A tryptophan on one of the target's strands was the most distinctive residue of the site, which stretched from there across helices and loops bearing both charged and hydrophobic side chains. The target was PqqD, the peptide chaperone of pyrroloquinoline quinone biosynthesis in Pseudomonadota, and the binder was a nanobody, numbered here sequentially along its chain. All structures and binding effects were computed, and however plausible, none was measured.

Target sequence: MSVVTDFHPALSPMFRLQFEPAQEAWVLLYPEGMVRLSDTAAVVLRRCDGSASVGQIIEALQREFPGAELEDDVRGFIADARQHGWVA

Starting nanobody: QVQLQESGGGLVQAGGSLRLSCAASGNISLIVRTGWYRQAPGKEREFVASISYDGLTFYADSVKGRFTISRDNAKNTVYLQMNSLKPEDTAVYYCAVRLLSRDMPRRDPGYWGQGTQVTVSS

A model of the two together, with the target as the first chain:
């Protein structure tokens, strides 16, 4: 295993991630409201299904978007999402 | 930078079909979603359809079942197949892309094409 101790983020069941045509955006829905996401944030969160470590998510994104240097940005975003209770 | 060129518009009778193309050039490896939008005279621009980098598609209710968005990665081109066209589909159709962004919480749309006219006569 390339990253044995890494966190495997999963979107909290309190949130529903979906694309909203009326908003022209991905959104996180929760009981009190809605958070509008950038497309890139949605790309990261859609991979947070508990099956992959943060490192594996980054590797998959680098494969899909060659030349994107996103490692620190993805780690920071996932840490912030964890702090806000979006992922666990 | 990304440049987008729409093509395939024209005049067609109601019930007919057209296929729009959106060819992308430039820094295309960063495209996360390509969408089609339209603007009829006197109306606001509205969402029609989009396709994400991983192939998920979304449609406005007004076009579901009639329009199909698809992508040819070898040609860096996104298509909008428009079937069963109605006069209310008359508009200038624009393609637009959203790019992968390091500013993940907030990002405006990336780039727009110049548009292609679709006119559906009864």
């Amino acid at each position: 295993m390339s990253v044995v101790t890494d966190f495997h983020p999963a979107l909290s069941p309190m949130f529903r991630l979906q694309f909203e045509p009326a908003q022209e955006a991905w959104v996180l829905l929760y009981p009190e409201g809605m958070v509008r996401l950038s497309d890139t944030a949605a790309v990261v969160l859609r991979r947070c299904d508990g099956s992959a470590s943060v490192g594996q998510i980054i590797e998959a994104l680098q494969r899909e978007f060659p030349g994107a240097e996103l490692e620190d940005d993805v780690r920071g975003f996932i840490a912030d999402a964890r702090q806000h209770g979006w992922v666990a | 930078q990304v440049q987008l060129q729409e093509s395939g518009g024209g005049l067609v009778q109601a019930g007919g079909s057209l296929r729009l193309s959106c060819a992308a050039s430039g820094n295309i490896s960063l495209i996360v979603r390509t969408g089609w939008y339209r603007q009829a005279p006197g109306k606001e621009r509205e969402f029609v359809a989009s396709i994400s980098y991983d192939g998920l598609t979304f449609y406005a209710d007004s076009v579901k079942g009639r329009f199909t968005i698809s992508r040819d990665n070898a040609k860096n081109t996104v298509y909008l197949q428009m079937n069963s066209l109605k006069p209310e589909d008359t508009a200038v159709y624009y393609c637009a892309v959203r790019l992968l962004s390091r500013d993940m919480p907030r990002r405006d749309p990336g780039y727009w094409g110049q548009g292609t006219q679709v006119t559906v006569s009864s």

The nanobody's CDR2 lay against the target's Trp26, Arg46 and Phe65, while CDR3 reached Thr40, Asp73 and Phe77. Each step was compared with the baseline, the best design up to that point.

With arginine in place of Asp54 in CDR2, the nanobody was predicted to bind more weakly. The aspartate had formed a salt bridge with the target's Arg46. Arginine paired with the target's Glu64 instead but sat close to its Arg47, probably an unwelcome meeting of like charges.

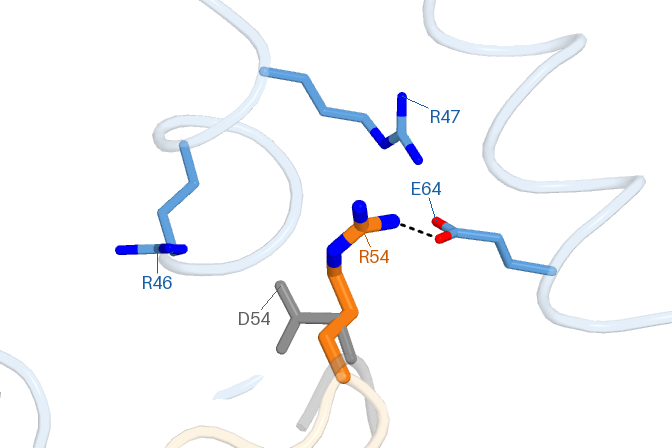
Arginine in place of Asp54 near the target's Arg46, Arg47 and Glu64, with the old side chain gray, the new one orange and target residues blue. Here and below, any dashes link polar atoms that lie close in one sampled model; some don't hold up in repeat predictions, and the text doesn't count them.

Tryptophan in place of Tyr53, also in CDR2, was expected to hurt. It kept tyrosine's contacts with the target's Val43, Glu64 and Phe65, reached Arg46 and hydrogen-bonded to Glu64. However, the binder's Met104 lost its backbone hydrogen bond to the target's Ser38, so the larger ring may have shifted the fit.

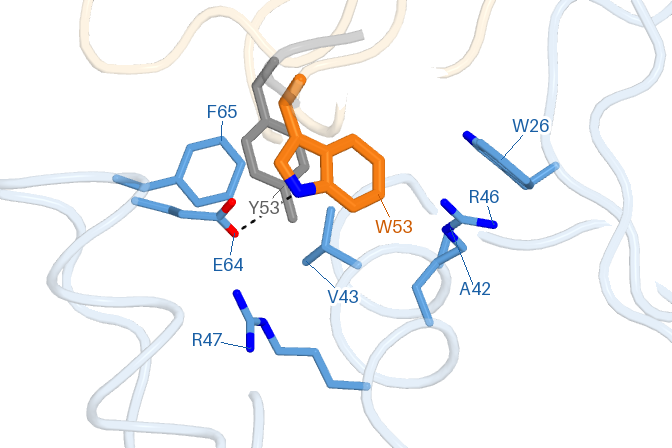
Tryptophan in place of Tyr53, with the target's Val43, Arg46, Glu64 and Phe65.

Methionine in place of Phe58 in CDR2, with tyrosine in place of Arg98 in CDR3, was expected to give a weaker binder. Methionine still met the target's Phe19 and Trp26, but tyrosine could not keep arginine's salt bridge to the target's Asp39. Either swap could have been responsible.

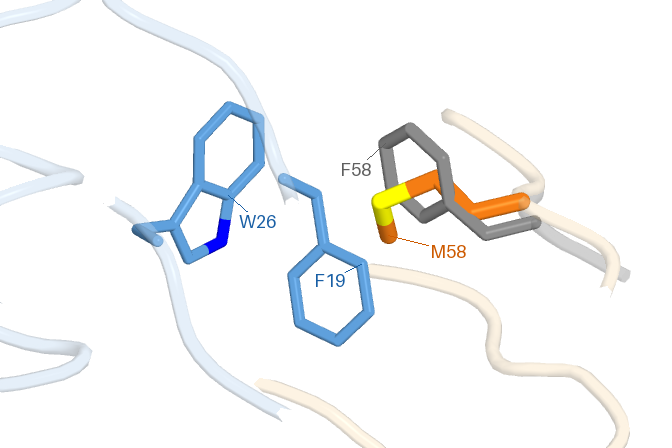
Methionine in place of Phe58, beside the target's Phe19 and Trp26.

Lysine in place of Arg106 and asparagine in place of Asp108, both in CDR3, were predicted to tighten binding. Lysine, like arginine, only grazed the target's Ser38. Whereas aspartate had made no lasting contact, asparagine hydrogen-bonded to the target's Asp39 backbone and Thr40, perhaps because a neutral amide could approach an acidic residue more easily. Neither swap was tested alone, and both entered the baseline.

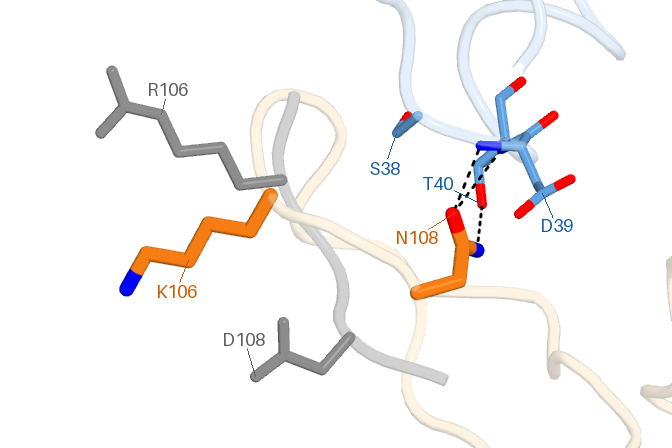
Lysine in place of Arg106 and asparagine in place of Asp108 near the target's Ser38, Asp39 and Thr40, with the old binder overlaid on the new pose.

A design with tyrosine in place of Leu100 and threonine in place of Lys106, again in CDR3, was predicted to bind much more weakly. Leucine had nestled against the target's Thr40, Phe65 and Leu70, and tyrosine traded Phe65 for Ala68. The binder's Arg102 also lost its salt bridge to the target's Asp73. Position 106 stayed peripheral, which suggested, without proving, that the ring fitted poorly.

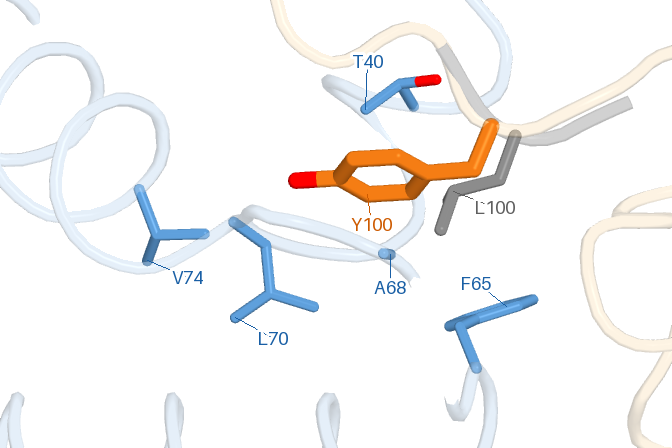
Tyrosine in place of Leu100, among the target's Thr40, Phe65, Ala68 and Leu70.

Isoleucine in place of Met104 in CDR3 was expected to help. It preserved the backbone hydrogen bond to the target's Ser38 and the contacts with Thr40, Asp73, Val74 and Phe77, while exchanging Val44 for Ala41. A stiffer side chain, branched near the backbone, plausibly suited this pocket. The swap was carried forward.

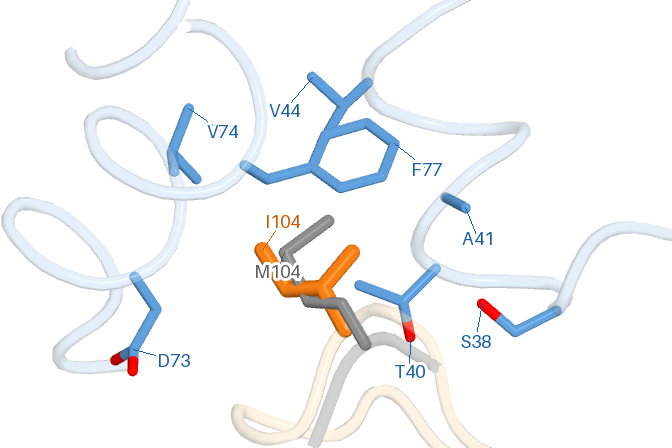
Isoleucine in place of Met104, with the target's Ser38, Thr40, Ala41, Val44, Val74 and Phe77.

Leucine in place of Tyr53 was predicted to weaken binding. It still touched the target's Glu64 and Phe65 but fell short of Val43. Since tryptophan had also fared worse, tyrosine seemed about the size this surface accommodated.

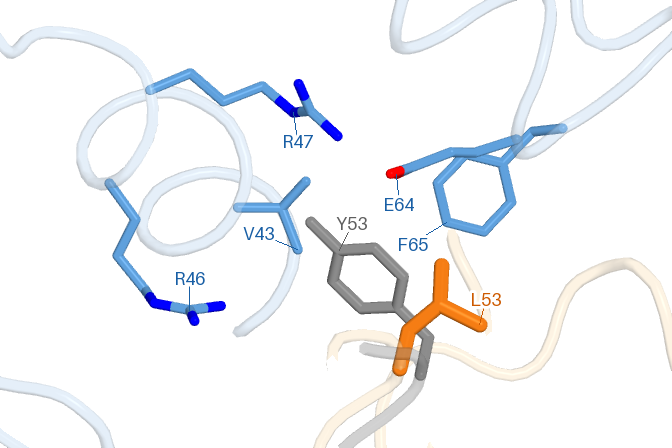
Leucine in place of Tyr53, near the target's Val43, Glu64 and Phe65.

The nanobody with threonine in place of Leu100 was expected to be a weaker binder. The shorter, more polar side chain retained the target's Phe65 but lost Thr40 and Leu70, probably leaving that largely hydrophobic patch underfilled.

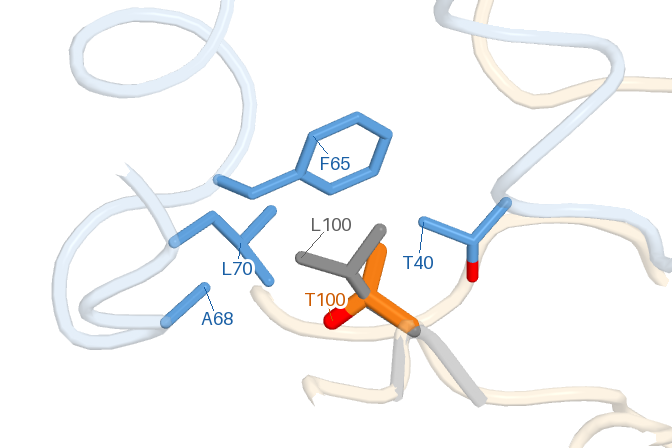
Threonine in place of Leu100, with the target's Thr40, Phe65 and Leu70.

In CDR1, asparagine in place of Ser29 and aspartate in place of Ile31 were expected to hurt badly. Both original residues had merely brushed the target around Phe65. The variant could not be placed reliably on the target, so contacts offered no explanation.

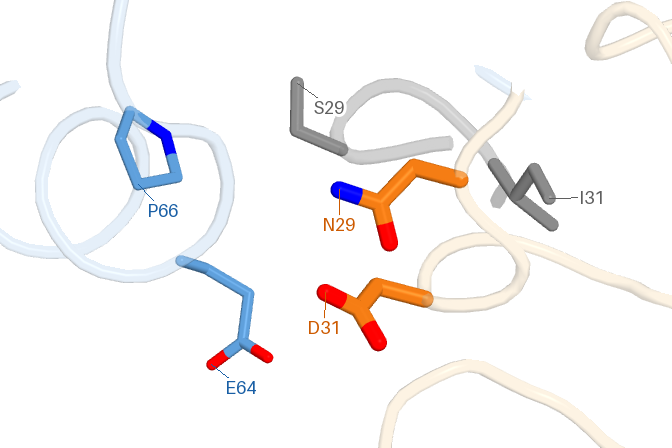
Asparagine in place of Ser29 and aspartate in place of Ile31, overlaid on the earlier pose near the target's Glu64 and Pro66.

Glutamine in place of Asp54, together with isoleucine in place of Tyr59 in CDR2, was predicted to weaken binding greatly. The salt bridge to the target's Arg46 became a neutral hydrogen bond, and position 59 lost a faint contact with the target's Pro21. The result fitted a preference for negative charge at 54, though the isoleucine may have contributed.

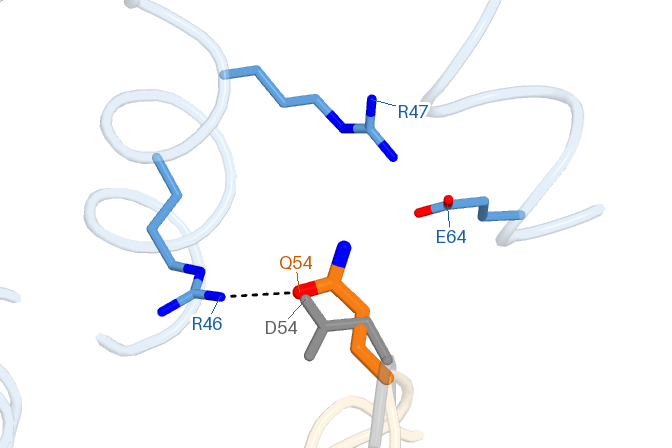
Glutamine in place of Asp54, facing the target's Arg46, Arg47 and Glu64.

Threonine in place of Ser29 left predicted binding about the same. Either residue only skimmed the target's Glu64, Phe65 and Pro66, so the extra methyl group apparently had little to do. The baseline kept serine.

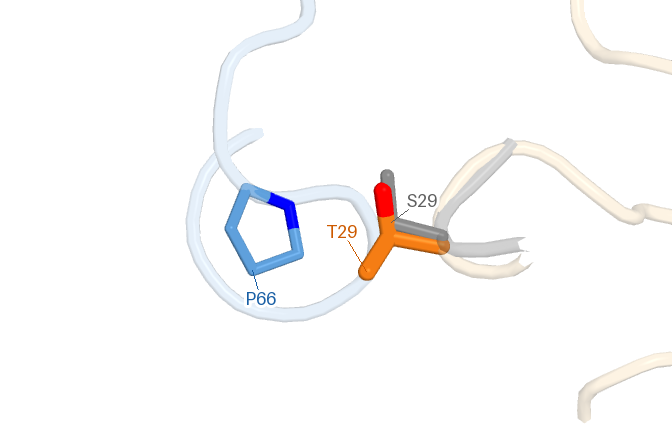
Threonine in place of Ser29, beside the target's Pro66.

With alanine in place of Leu30 in CDR1 and aspartate in place of Arg102 in CDR3, the design was predicted to bind more weakly. Alanine gave up a light touch on the target's Ala68. Arginine had hydrogen-bonded to the target's Glu69 backbone, leaned on Leu70 and paired with Asp73. Aspartate lost all this and set acid beside acid, the likelier cause.

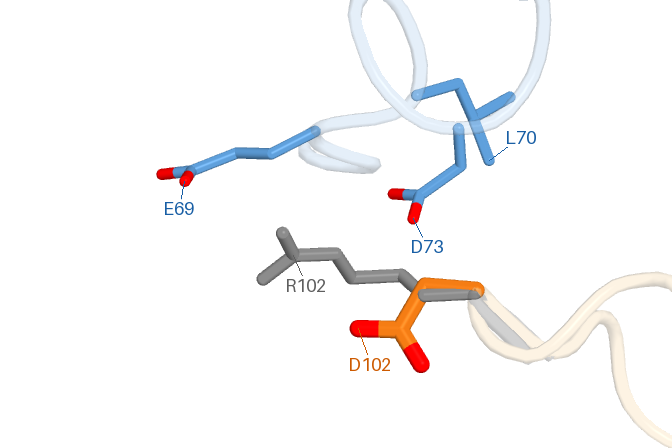
Aspartate in place of Arg102, near the target's Glu69, Leu70 and Asp73.

Isoleucine in place of Leu56 in CDR2 and leucine in place of Ile104 were together expected to hurt. Position 56 lost the target's Trp26 and scarcely reached Arg46, while position 104 lost the target's Ala41 and Val74. Moving a methyl branch apparently loosened the packing at both sites, though their shares could not be separated.

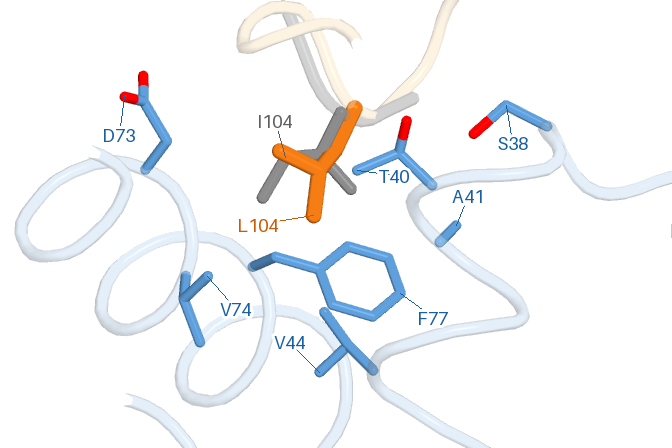
Leucine in place of Ile104, with the target's Thr40, Ala41, Val74 and Phe77.

Threonine in place of Ser52 in CDR2, with proline in place of Leu99 in CDR3, was expected to make a stronger binder. Threonine gained slight contact with the target's Trp26, and proline, like leucine, only grazed its Thr40. Elsewhere, the target's Glu24 gained salt bridges from the binder's Arg33 and Arg98 and a hydrogen bond from framework Tyr37, although Asn108 lost its bond to the target's Asp39 backbone. Proline may have stiffened the loop, but neither swap was isolated. Both joined the baseline.

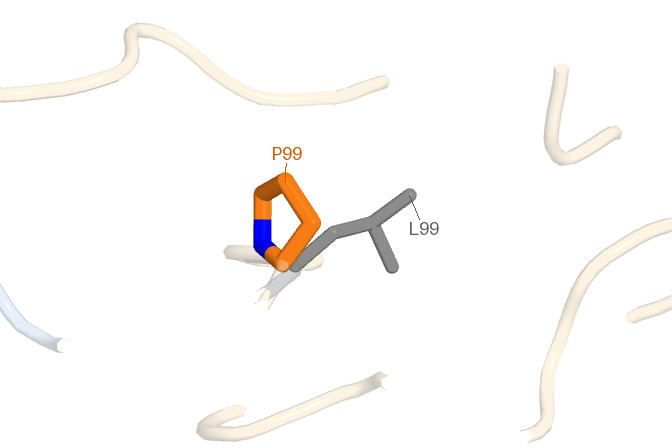
Proline in place of Leu99, with no target residue close enough to be drawn.

Alanine in place of Val32 in CDR1 and tyrosine in place of Leu56 were predicted to weaken binding sharply. Valine had rested on the target's Val43 and Phe65, and leucine on its Trp26 and Arg46. No trustworthy pose emerged, so a gap at 32 or crowding at 56 remained conjecture.

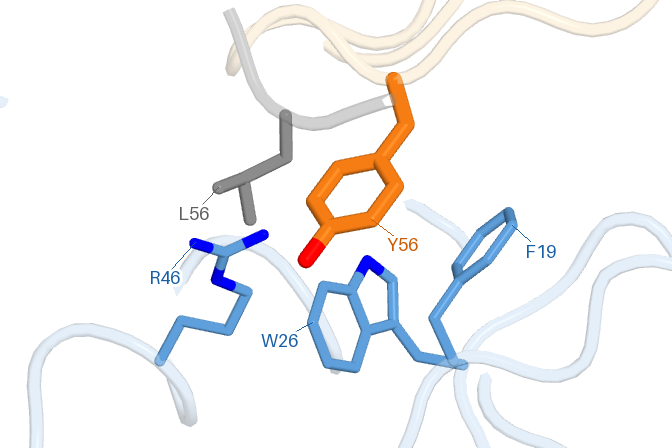
Tyrosine in place of Leu56, with the target's Phe19, Trp26 and Arg46.

Leucine in place of Phe58, combined with aspartate in place of Arg102, was expected to give a far weaker binder. The swaps removed the ring that met the target's Phe19 and Trp26 and the charge that complemented its Asp73. Either loss could have mattered, but the modelled complex was too uncertain to tell.

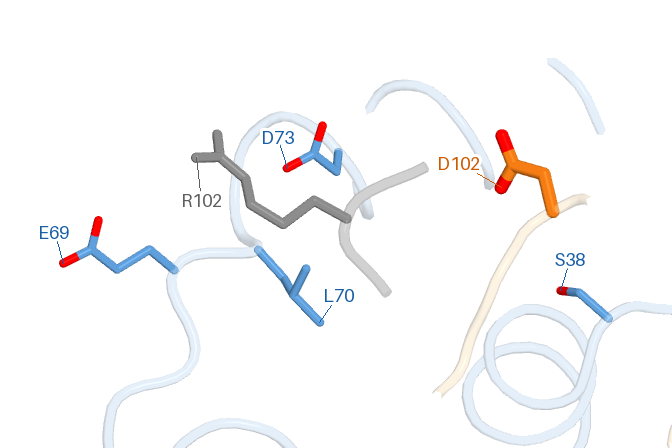
Aspartate in place of Arg102, overlaid on the earlier pose near the target's Glu69, Leu70 and Asp73.

A nanobody with aspartate in place of Phe58 and proline in place of Arg107 in CDR3 was predicted to bind much more weakly. Arginine had lain along the target's Leu37 and Ser38, despite the nearby Arg36. An acid would probably suit the aromatic patch facing 58 poorly, and proline could have bent the loop, but no dependable pose was available to check either idea.

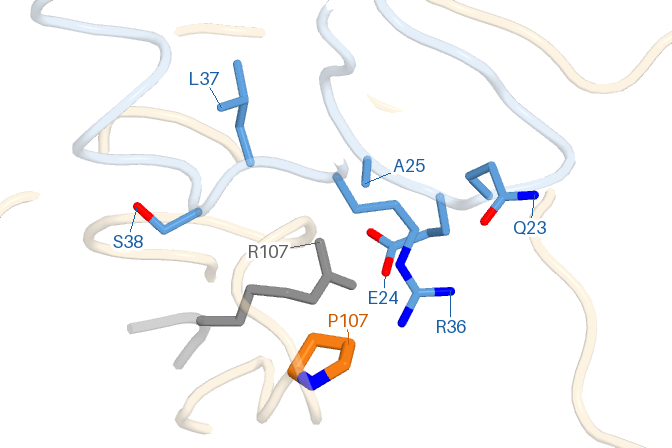
Proline in place of Arg107, overlaid on the earlier pose near the target's Glu24, Arg36, Leu37 and Ser38.

The best design overall carried Thr52, Pro99, Ile104, Lys106 and Asn108. It was predicted to bind much more tightly than the starting nanobody, with a confidently modelled interface.

Final nanobody: QVQLQESGGGLVQAGGSLRLSCAASGNISLIVRTGWYRQAPGKEREFVASITYDGLTFYADSVKGRFTISRDNAKNTVYLQMNSLKPEDTAVYYCAVRPLSRDIPKRNPGYWGQGTQVTVSS

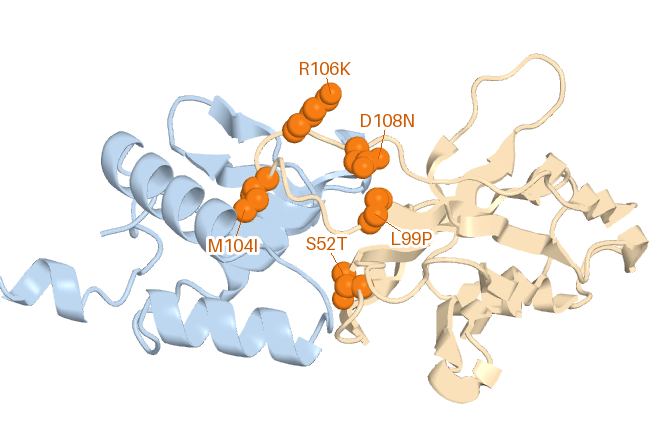
The final complex, with the target pale blue, the binder pale orange and side chains that differ from the start as orange spheres.

For this target, the predictions favored closely fitted side chains at the binder's main packing positions: isoleucine at 104 against the target's Val74 and Phe77, leucine at 100 against its Phe65 and Leu70, and tyrosine at 53 against its Val43 and Phe65. On the evidence of paired swaps, they also favored keeping Val32, along with Leu56 and Phe58 over the target's Trp26. Around these, the preferred designs matched charges, with Asp54 facing the target's Arg46, Arg102 facing its Asp73, and Arg33 and Arg98 by its Glu24 and Asp39. A neutral amide at 108 and the Thr52 and Pro99 pair accompanied predicted gains. The changes to avoid were reversing the charge at 54 or 102, making 53 or 100 larger or smaller, and giving up the ring at 58.